Side-chain replacements in an antibody against a pentapeptide repeat protein

Let's begin with the surface our antibody covers. It is made mostly of loops, where arginines, aspartates and a lysine lie beside a small patch of leucine and alanine. It belongs to our target, a pentapeptide repeat-containing protein from a Gammaproteobacteria bacterium.

Here is the target sequence: MIVIYDKKGFNPLLTLEGDTLSGRDLRGAQLQEANLVQVDLSKADLSGADLSHADLRLANLRGARLDGCNLSHADLGGADLSQASLLQARLGGANLSDAQYEATALSAAILQQESTIALDALQKNPDGGKP

And here is the starting antibody Fv: VH: DVQLQESGPSLVKPSQTLSLTCSVTGDSITSSSWSWIRKFPGNRLEYMGYVSIFGKPFYNPSLKSRISITRDTSKNQYYLDLNSVTTEDTATYYCANGYDEYWGQGTLVTVSA VL: DIVLTQSPATLSVTPGNSVSLSCRASQSVNDNLHWYQQKSHESPRLLIKYASELVSGIPSRFSGSGSGTDFTLSINSVETEDFGMYFCQQIQGQPYTFGGGTKLEIK

Predicted structure:
């Protein structure tokens, strides 16, 4: 059983059976302020989820689907977003320092009005967040 | 095994609301996400939207403002409402689970004056 | 929207021969591609999920391959029950989309 707490550690936000979030259907999940540090979310479907203010540092988001999700003010420092989909994701105020991603995925988010941080990350890493 | 069955009217007049029910057996409505898909004359399939395991809907932008997908956990059913229909909404409507592994039998809805 | 282009539109085959059906995506869908069969007056039946995973209960003469933008459904030694429509679907990016279909018919 997996329980995801908020980053203060007081509240369970998500409880699921099984031992991994990899590949899971998490569409529309309410994960505001979640502690997801180093969590394996590879190939998970988080489309439409609210991840605002979440701590996603060093999370494995390889191949994850994040379309339409709210990542405003999320900390994605060092996260692996390789092969992830970010169409219309909100990234305003998000930290993408040292994250891995494809430029095309981030450009799909940059078309959002509040994707200023995504533009800055693209300018710093024109080939995506290659290591 | 999960089984899905569509129900609702087979004929709807233009400008009315098309309302369909999907009855789910063999699984709880809250343990999966649930989709509506339609097939037009000429074999074109369109993904209309879904309601997630958390009850949050997603709608195809092509149907924005006209579509509503809801569920009733006490009846183990979920619903499609499509407002302001035209003859172009004539199609076979399917309900399906998750990532569309199990489908209902489909129901033909004709929109005609 | 991610466009899926299926080819050929119609494929005529003598039972016992093998065929391959193509699905091409306008952008990468990784392995998030499903294959369906639909016979007349029936609902779609899932054959292959995630590009290559054969669904339980589907005959082993069906197989899927590919990733990214180019995908193939193969039917080894077509049987008379296999005639009908075949659709691919991508579940990588919303809105999810279907290909236009390939009709498999008797030669």
């Amino acid at each position: 059983m997996i329980v995801i707490y908020d980053k203060k550690g007081f509240n369970p936000l998500l409880t699921l059976e099984g031992d991994t979030l990899s590949g899971r259907d998490l569409r529309g999940a309410q994960l505001q302020e979640a502690n997801l540090v180093q969590v394996d979310l590879s190939k998970a479907d988080l489309s439409g989820a609210d991840l605002s203010h979440a701590d996603l540092r060093l999370a494995n988001l390889r191949g994850a689907r994040l379309d339409g999700c709210n990542l405003s003010h999320a900390d994605l420092g060092g996260a692996d977003l390789s092969q992830a989909s970010l169409l219309q994701a909100r990234l305003g105020g998000a930290n993408l320092s040292d994250a891995q991603y494809e430029a095309t995925a981030l450009s799909a988010a940059i078309l959002q009005q509040e994707s200023t941080i995504a533009l800055d990350a693209l300018q710093k890493n024109p080939d995506g967040g290659k290591p | 095994d999960v089984q899905l069955q569509e129900s609702g009217p087979s004929l709807v007049k233009p400008s009315q609301t098309l309302s369909l029910t999907c009855s789910v057996t063999g699984d709880s409505i809250t343990s999966s996400s649930w989709s509506w898909i339609r097939k037009f004359p000429g074999n074109r399939l369109e993904y209309m939207g879904y309601v997630s395991i958390f009850g949050k809907p997603f709608y195809n932008p092509s149907l924005k403002s006209r579509i509503s997908i809801t569920r009733d956990t006490s009846k183990n059913q979920y619903y499609l409402d499509l407002n302001s229909v035209t003859t172009e909404d004539t199609a076979t409507y399917y309900c399906a689970n998750g990532y569309d592994e199990y489908w209902g039998q489909g129901t033909l809805v004709t929109v005609s004056a | 929207d991610i466009v899926l282009t299926q080819s050929p539109a119609t494929l005529s085959v003598t039972p016992g021969n093998s065929v391959s059906l193509s699905c091409r995506a306008s952008q990468s869908v990784n392995d998030n591609l499903h294959w369906y069969q639909q016979k007349s007056h029936e609902s779609p039946r899932l054959l292959i999920k995630y590009a290559s995973e054969l669904v339980s209960g589907i005959p082993s003469r069906f197989s899927g391959s590919g990733s990214g933008t180019d995908f193939t459904l193969s039917i080894n030694s077509v049987e008379t029950e296999d005639f009908g429509m075949y659709f691919c679907q991508q579940i990588q990016g919303q809105p999810y989309t279907f290909g236009g279909g390939t009709k498999l018919e008797i030669k």

The structures and binding effects we'll discuss, however plausible, are computed predictions and have not been measured. HC and LC mark the antibody's heavy and light chains, and numbering runs sequentially along each chain. Each mutant is made from, and compared with, the best design so far, which I'll call the parent.

Mutant 1. We start with HC K56V in CDR-H2, where the lysine rests against target Gly28 and hydrogen-bonds to the backbone of target Gly48. With this replacement, the complex is predicted to form more readily. Valine keeps the Gly28 contact and gives up the hydrogen bond. Perhaps a compact side chain is enough here, though the contacts don't explain a gain. This becomes the parent.

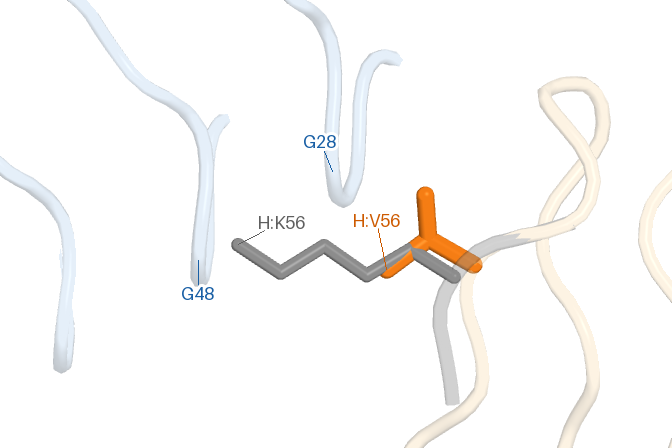
HC K56V beside target Gly28 and Gly48, with the old side chain in gray, the new one in orange and target residues in blue. The close-ups each come from a single predicted structure, whose polar contacts are dashed; the text follows the consensus of the predictions, so the two can differ.

Mutant 2. Next we pair HC F54W with LC Y96K. HC Phe54, in CDR-H2, lies against target Leu14, Leu26 and Ala29, while LC Tyr96, in CDR-L3, hydrogen-bonds to target Arg27. Computationally, this mutant compares very unfavorably with the parent, and no reliable binding arrangement emerges. Tryptophan may be too bulky, or lysine may repel the arginine, but we can't separate the two. The parent stays.

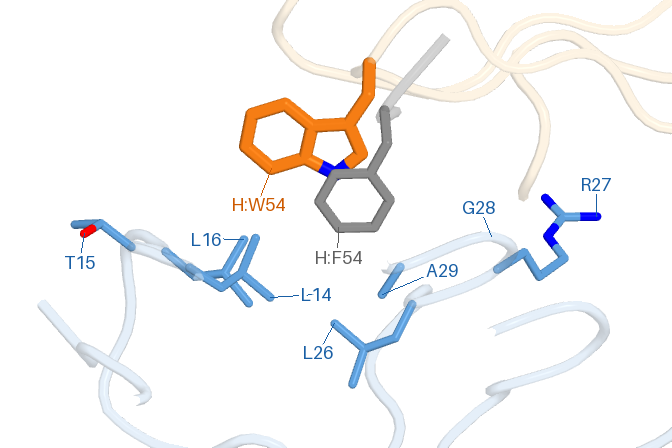
HC F54W laid onto the parent's pose, near target Leu14, Leu26 and Ala29.

Mutant 3. Now take HC F54R alone, replacing the ring on that same leucine and alanine patch. This antibody is predicted to bind far more weakly than the parent, and the model cannot place it with confidence. A charged side chain is probably a poor substitute for a hydrophobic ring on a nonpolar surface. We keep phenylalanine.

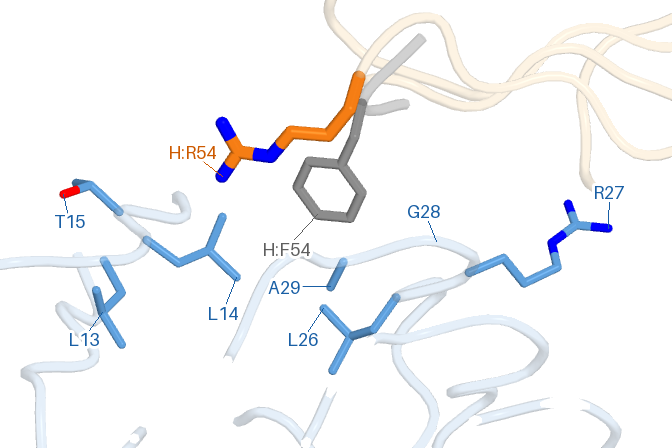
HC F54R laid onto the parent's pose, near target Leu14, Leu26 and Ala29.

Mutant 4. HC Y50K changes a CDR-H2 tyrosine that leans on target Arg27. Predicted affinity falls sharply, and we get no dependable structure. An aromatic ring can lie favorably against arginine, so the likely trouble is losing that ring and putting one positive charge beside another. The tyrosine stays.

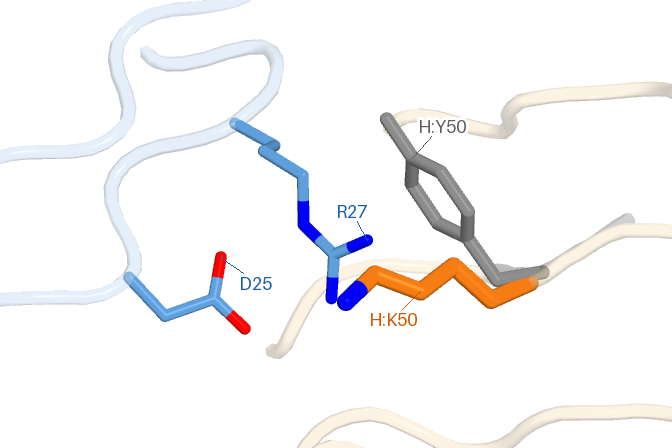
HC Y50K laid onto the parent's pose, beside target Asp25 and Arg27.

Mutant 5. With HC Y99D we move to CDR-H3, where the tyrosine packs against target Asp25, Arg27 and Asp45 and hydrogen-bonds to Asp45. If we make this replacement, the complex is expected to form much less readily. Its geometry is left uncertain. Aspartate presumably cannot cover the same surface, and it brings negative charge toward two target aspartates. We discard it.

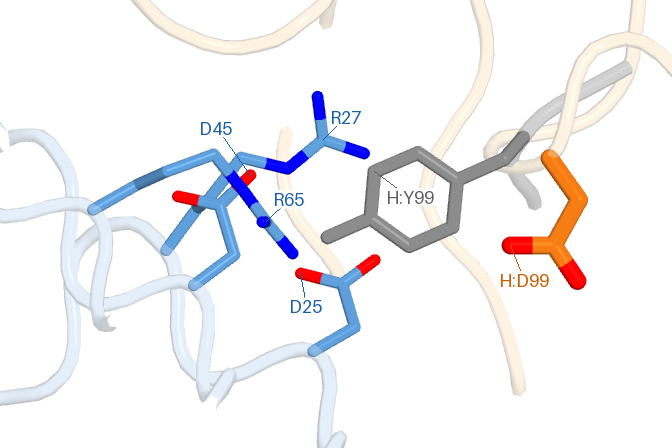
HC Y99D with target Asp25, Arg27, Asp45 and Arg65.

Mutant 6. Here HC F54I and HC Y99H come together, changing both the ring on the hydrophobic patch and the ring among target Asp25, Arg27 and Asp45. In the calculation, this mutant binds far less favorably than the parent, with no convincing pose. Isoleucine lacks a flat face and histidine lacks tyrosine's reach, so either or both could be responsible. Neither is kept.

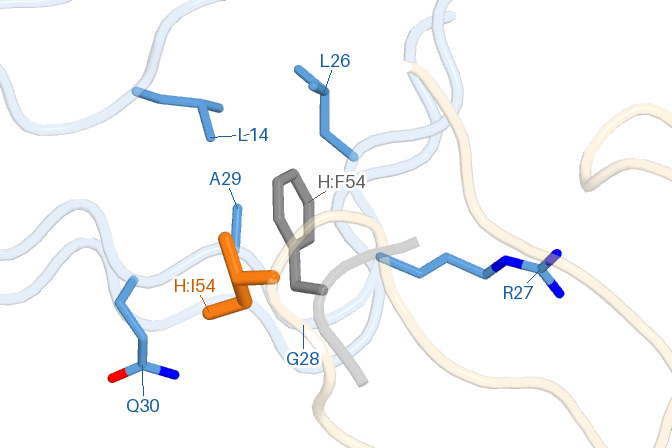
HC F54I near target Leu14, Leu26 and Ala29.

Mutant 7. Over on the light chain, we combine LC N32Y and LC G93S. The CDR-L1 asparagine touches target Arg65, and the CDR-L3 glycine only grazes target Asp67. This antibody is predicted to bind more strongly than the parent. Tyrosine now packs against both target Lys43 and Arg65, and serine hydrogen-bonds to Asp67. A ring suits those long basic side chains and a hydroxyl suits a carboxylate, so either could help. Both go into the new parent.

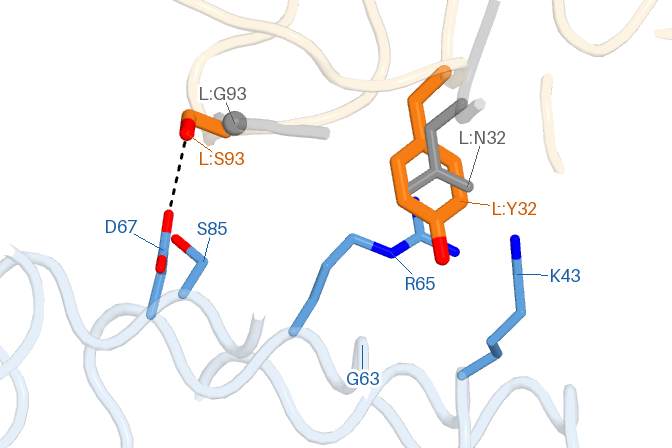
LC N32Y and LC G93S with target Lys43, Gly63, Arg65, Asp67 and Ser85.

Mutant 8. HC Y99M returns us to the tyrosine that contacts target Asp25, Arg27 and Asp45. Computed affinity goes down. Methionine holds on to Asp25 alone, although LC Tyr96 picks up a hydrogen bond to target Asp45. That apparently doesn't make up for the broad ring and its hydroxyl, so the parent is unchanged.

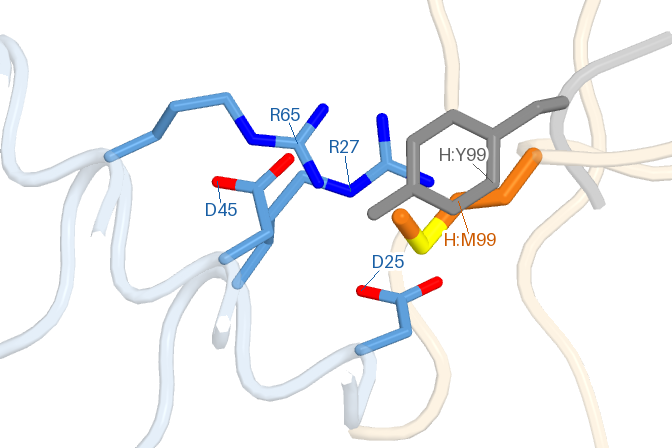
HC Y99M with target Asp25, Arg27, Asp45 and Arg65.

Mutant 9. Consider LC I91T in CDR-L3, where the isoleucine hydrogen-bonds to target Arg65 through its own backbone. With threonine here, the complex should form less readily, according to the model. The backbone bond survives, so the contacts don't account for the loss. Isoleucine may help support the loop, and we retain it.

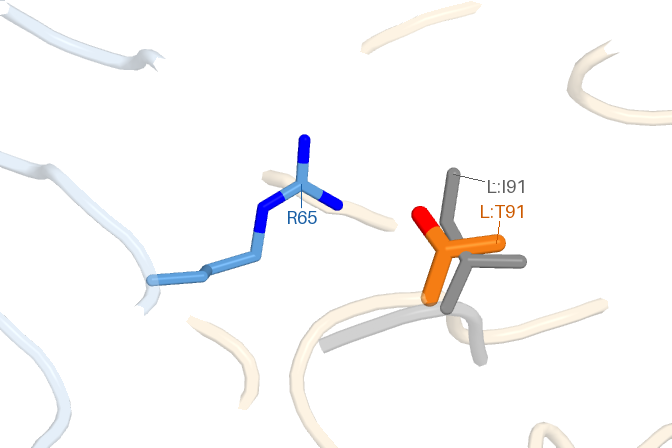
LC I91T beside target Arg65.

Mutant 10. HC F54H puts a different ring where phenylalanine meets target Leu14, Leu26 and Ala29. Computationally, it compares very poorly with the parent. The antibody shifts, and histidine hydrogen-bonds to the backbones of target Leu13 and Gln30 while touching Ala29 and Gln30. HC Ile53 reaches target Leu14 and Leu16, HC Ser52 trades target Arg27 for Gly28, and HC Val56 loses Gly28. The polar ring seems unable to hold the loop on the hydrophobic patch, so phenylalanine stays.

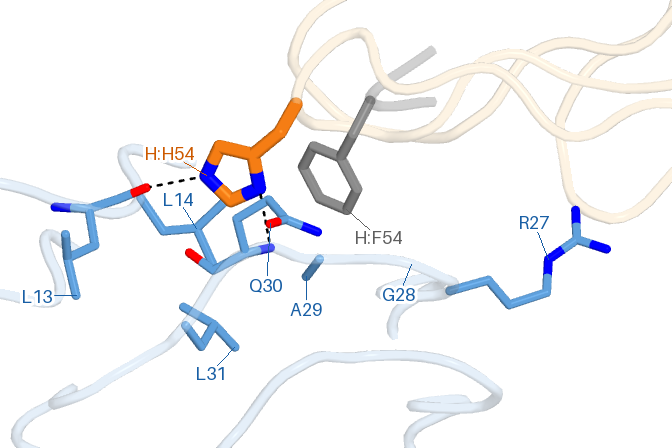
HC F54H near target Leu13, Leu14, Ala29 and Gln30.

Mutant 11. LC Y32S replaces the tyrosine lying against target Lys43 and Arg65. This antibody is expected to bind more weakly than the parent. Serine hydrogen-bonds to Arg65, but the packing is gone, as is the salt bridge from LC Asp31 to target Lys43. HC Ser52 and HC Val56 also lose packing against target Arg27 and Gly28, respectively. The ring appears to steady more than its own contacts, and we keep it.

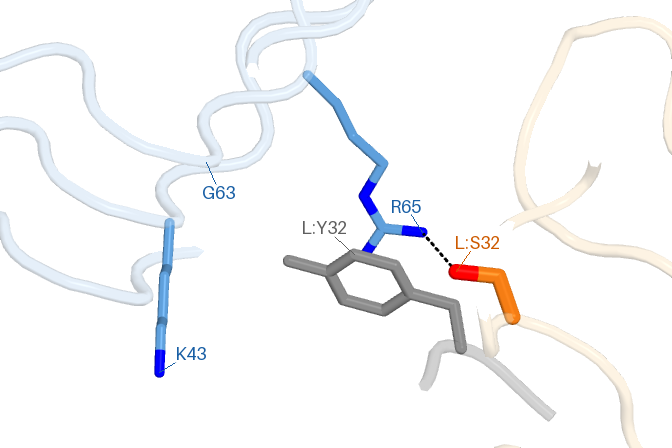
LC Y32S with target Lys43, Gly63 and Arg65.

Mutant 12. LC Q92F changes a CDR-L3 glutamine that just brushes target Arg65, Asp67 and Ser85. Predicted affinity goes up. Phenylalanine settles against target Ala84 and Ser85, HC Tyr99 adds a contact with target Arg65, and the backbone of LC Gln94 regains a hydrogen bond to target Asp67. Those small target side chains probably leave room for a ring to lie close. This is our new parent.

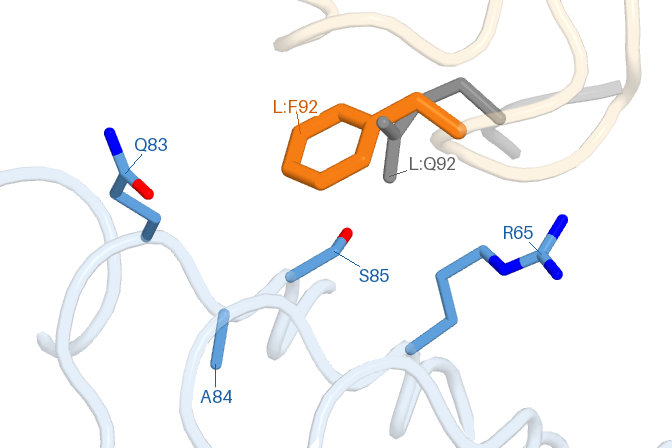
LC Q92F with target Arg65, Gln83, Ala84 and Ser85.

Mutant 13. LC Y96F removes the hydroxyl from the tyrosine that hydrogen-bonds to target Arg27. With this replacement, the complex is predicted to form about as readily as before. Phenylalanine makes only a glancing contact with the arginine. The bond seems dispensable, perhaps because several heavy-chain residues also hold Arg27. We stay with the parent.

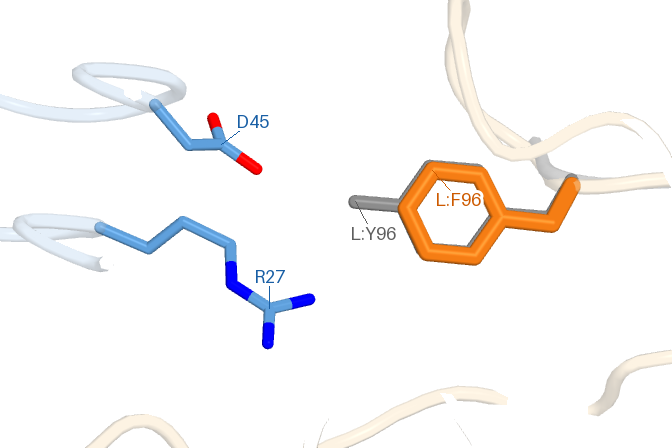
LC Y96F beside target Arg27 and Asp45.

Mutant 14. HC V56K restores the original lysine where valine rests on target Gly28. In the model, this mutant binds comparably to the parent. Lysine touches Gly28 and recovers its hydrogen bond to the backbone of target Gly48. Valine's earlier advantage may therefore depend on the rest of the antibody, and this position looks fairly tolerant. Valine remains.

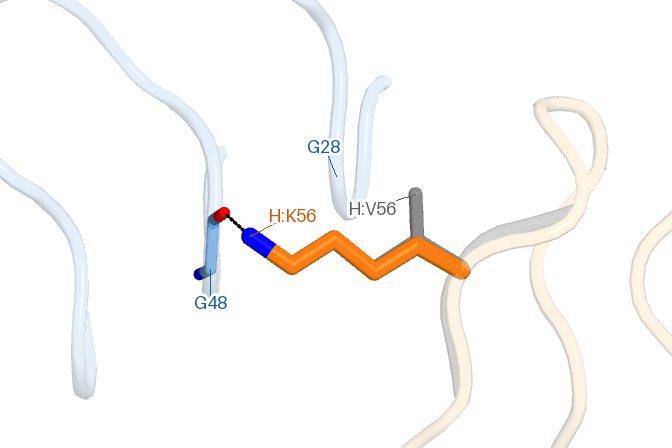
HC V56K beside target Gly28 and Gly48.

Mutant 15. Now we pair HC Y50W with HC S52D in CDR-H2. Both original residues pack against target Arg27, and the serine also hydrogen-bonds to its backbone. This antibody is predicted to bind much more weakly than the parent, and no trustworthy complex emerges. Tryptophan may crowd the arginine, or aspartate may fit poorly against the backbone, but we can't say which. We take neither.

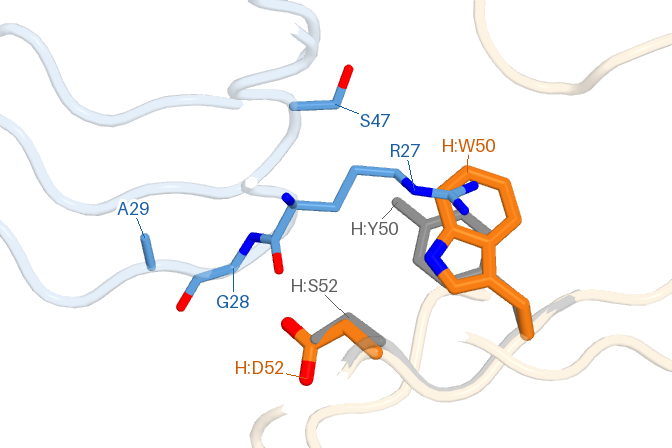
HC S52D and HC Y50W laid onto the parent's pose, near target Arg27, Gly28, Ala29 and Ser47.

Mutant 16. LC N30D changes the CDR-L1 asparagine that hydrogen-bonds to the backbone of target Gln83. Computed affinity drops steeply. Aspartate finds no lasting contact, LC Asp31 loses its salt bridge to target Lys43, LC Tyr32 loses a hydrogen bond to that lysine's backbone, and HC Tyr99 leaves target Arg65. The likely reason is that asparagine's amide can donate a hydrogen bond to a backbone carbonyl, which a carboxylate cannot. Asparagine stays.

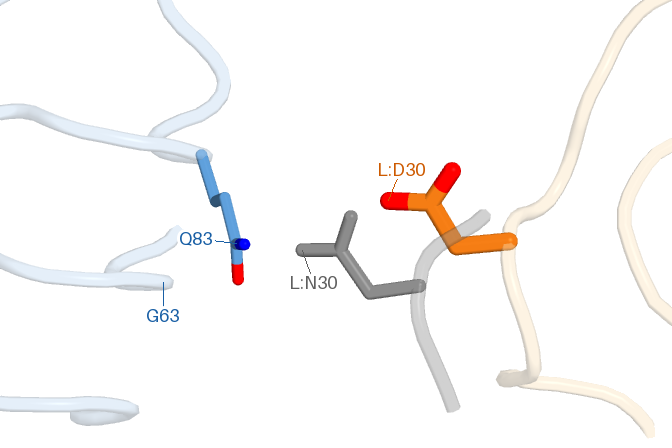
LC N30D with target Gly63 and Gln83.

That leaves mutant 12 as our best design, carrying HC K56V, LC N32Y, LC Q92F and LC G93S. It is predicted to bind far better than the starting antibody, and its interface is modelled with confidence.

Here is its sequence: VH: DVQLQESGPSLVKPSQTLSLTCSVTGDSITSSSWSWIRKFPGNRLEYMGYVSIFGVPFYNPSLKSRISITRDTSKNQYYLDLNSVTTEDTATYYCANGYDEYWGQGTLVTVSA VL: DIVLTQSPATLSVTPGNSVSLSCRASQSVNDYLHWYQQKSHESPRLLIKYASELVSGIPSRFSGSGSGTDFTLSINSVETEDFGMYFCQQIFSQPYTFGGGTKLEIK

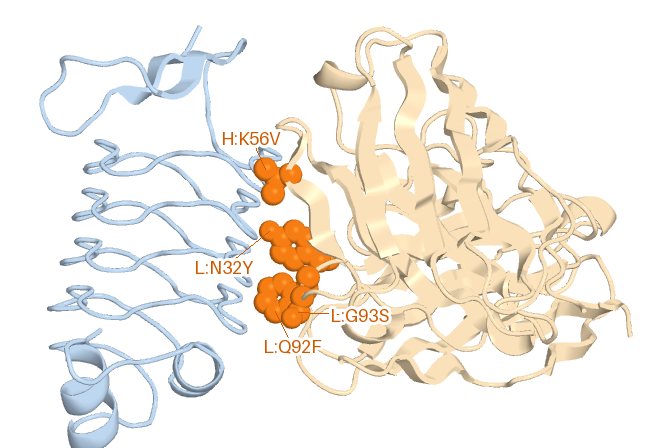
The whole final complex, with the target in pale blue, the antibody in pale orange and side chains that differ from the start as orange spheres.

So what does this target want? On the heavy chain, the predictions favor phenylalanine at HC 54 for the target's hydrophobic patch, and tyrosines at HC 50 and HC 99 around target Arg27, with the latter also bonding to target Asp45. HC Ser33, HC Ser52 and the backbone of HC Gly98 add hydrogen bonds to that arginine, though none is tested alone.

On the light chain, they favor asparagine at LC 30 for the target Gln83 backbone, tyrosine at LC 32 against target Lys43 and Arg65, isoleucine at LC 91, and phenylalanine at LC 92 over target Ala84 and Ser85. Serine at LC 93 bonds to target Asp67, but its separate contribution is unknown. There is some freedom at HC 56, with valine or lysine, and at LC 96, with tyrosine or phenylalanine.

The predictions argue against charged or polar side chains on the hydrophobic patch, lysine at HC 50, aspartate at HC 99 or LC 30, and giving up a well-packed ring for a new hydrogen bond. Charged as this surface is, the modelled interface relies heavily on aromatic rings that fit it.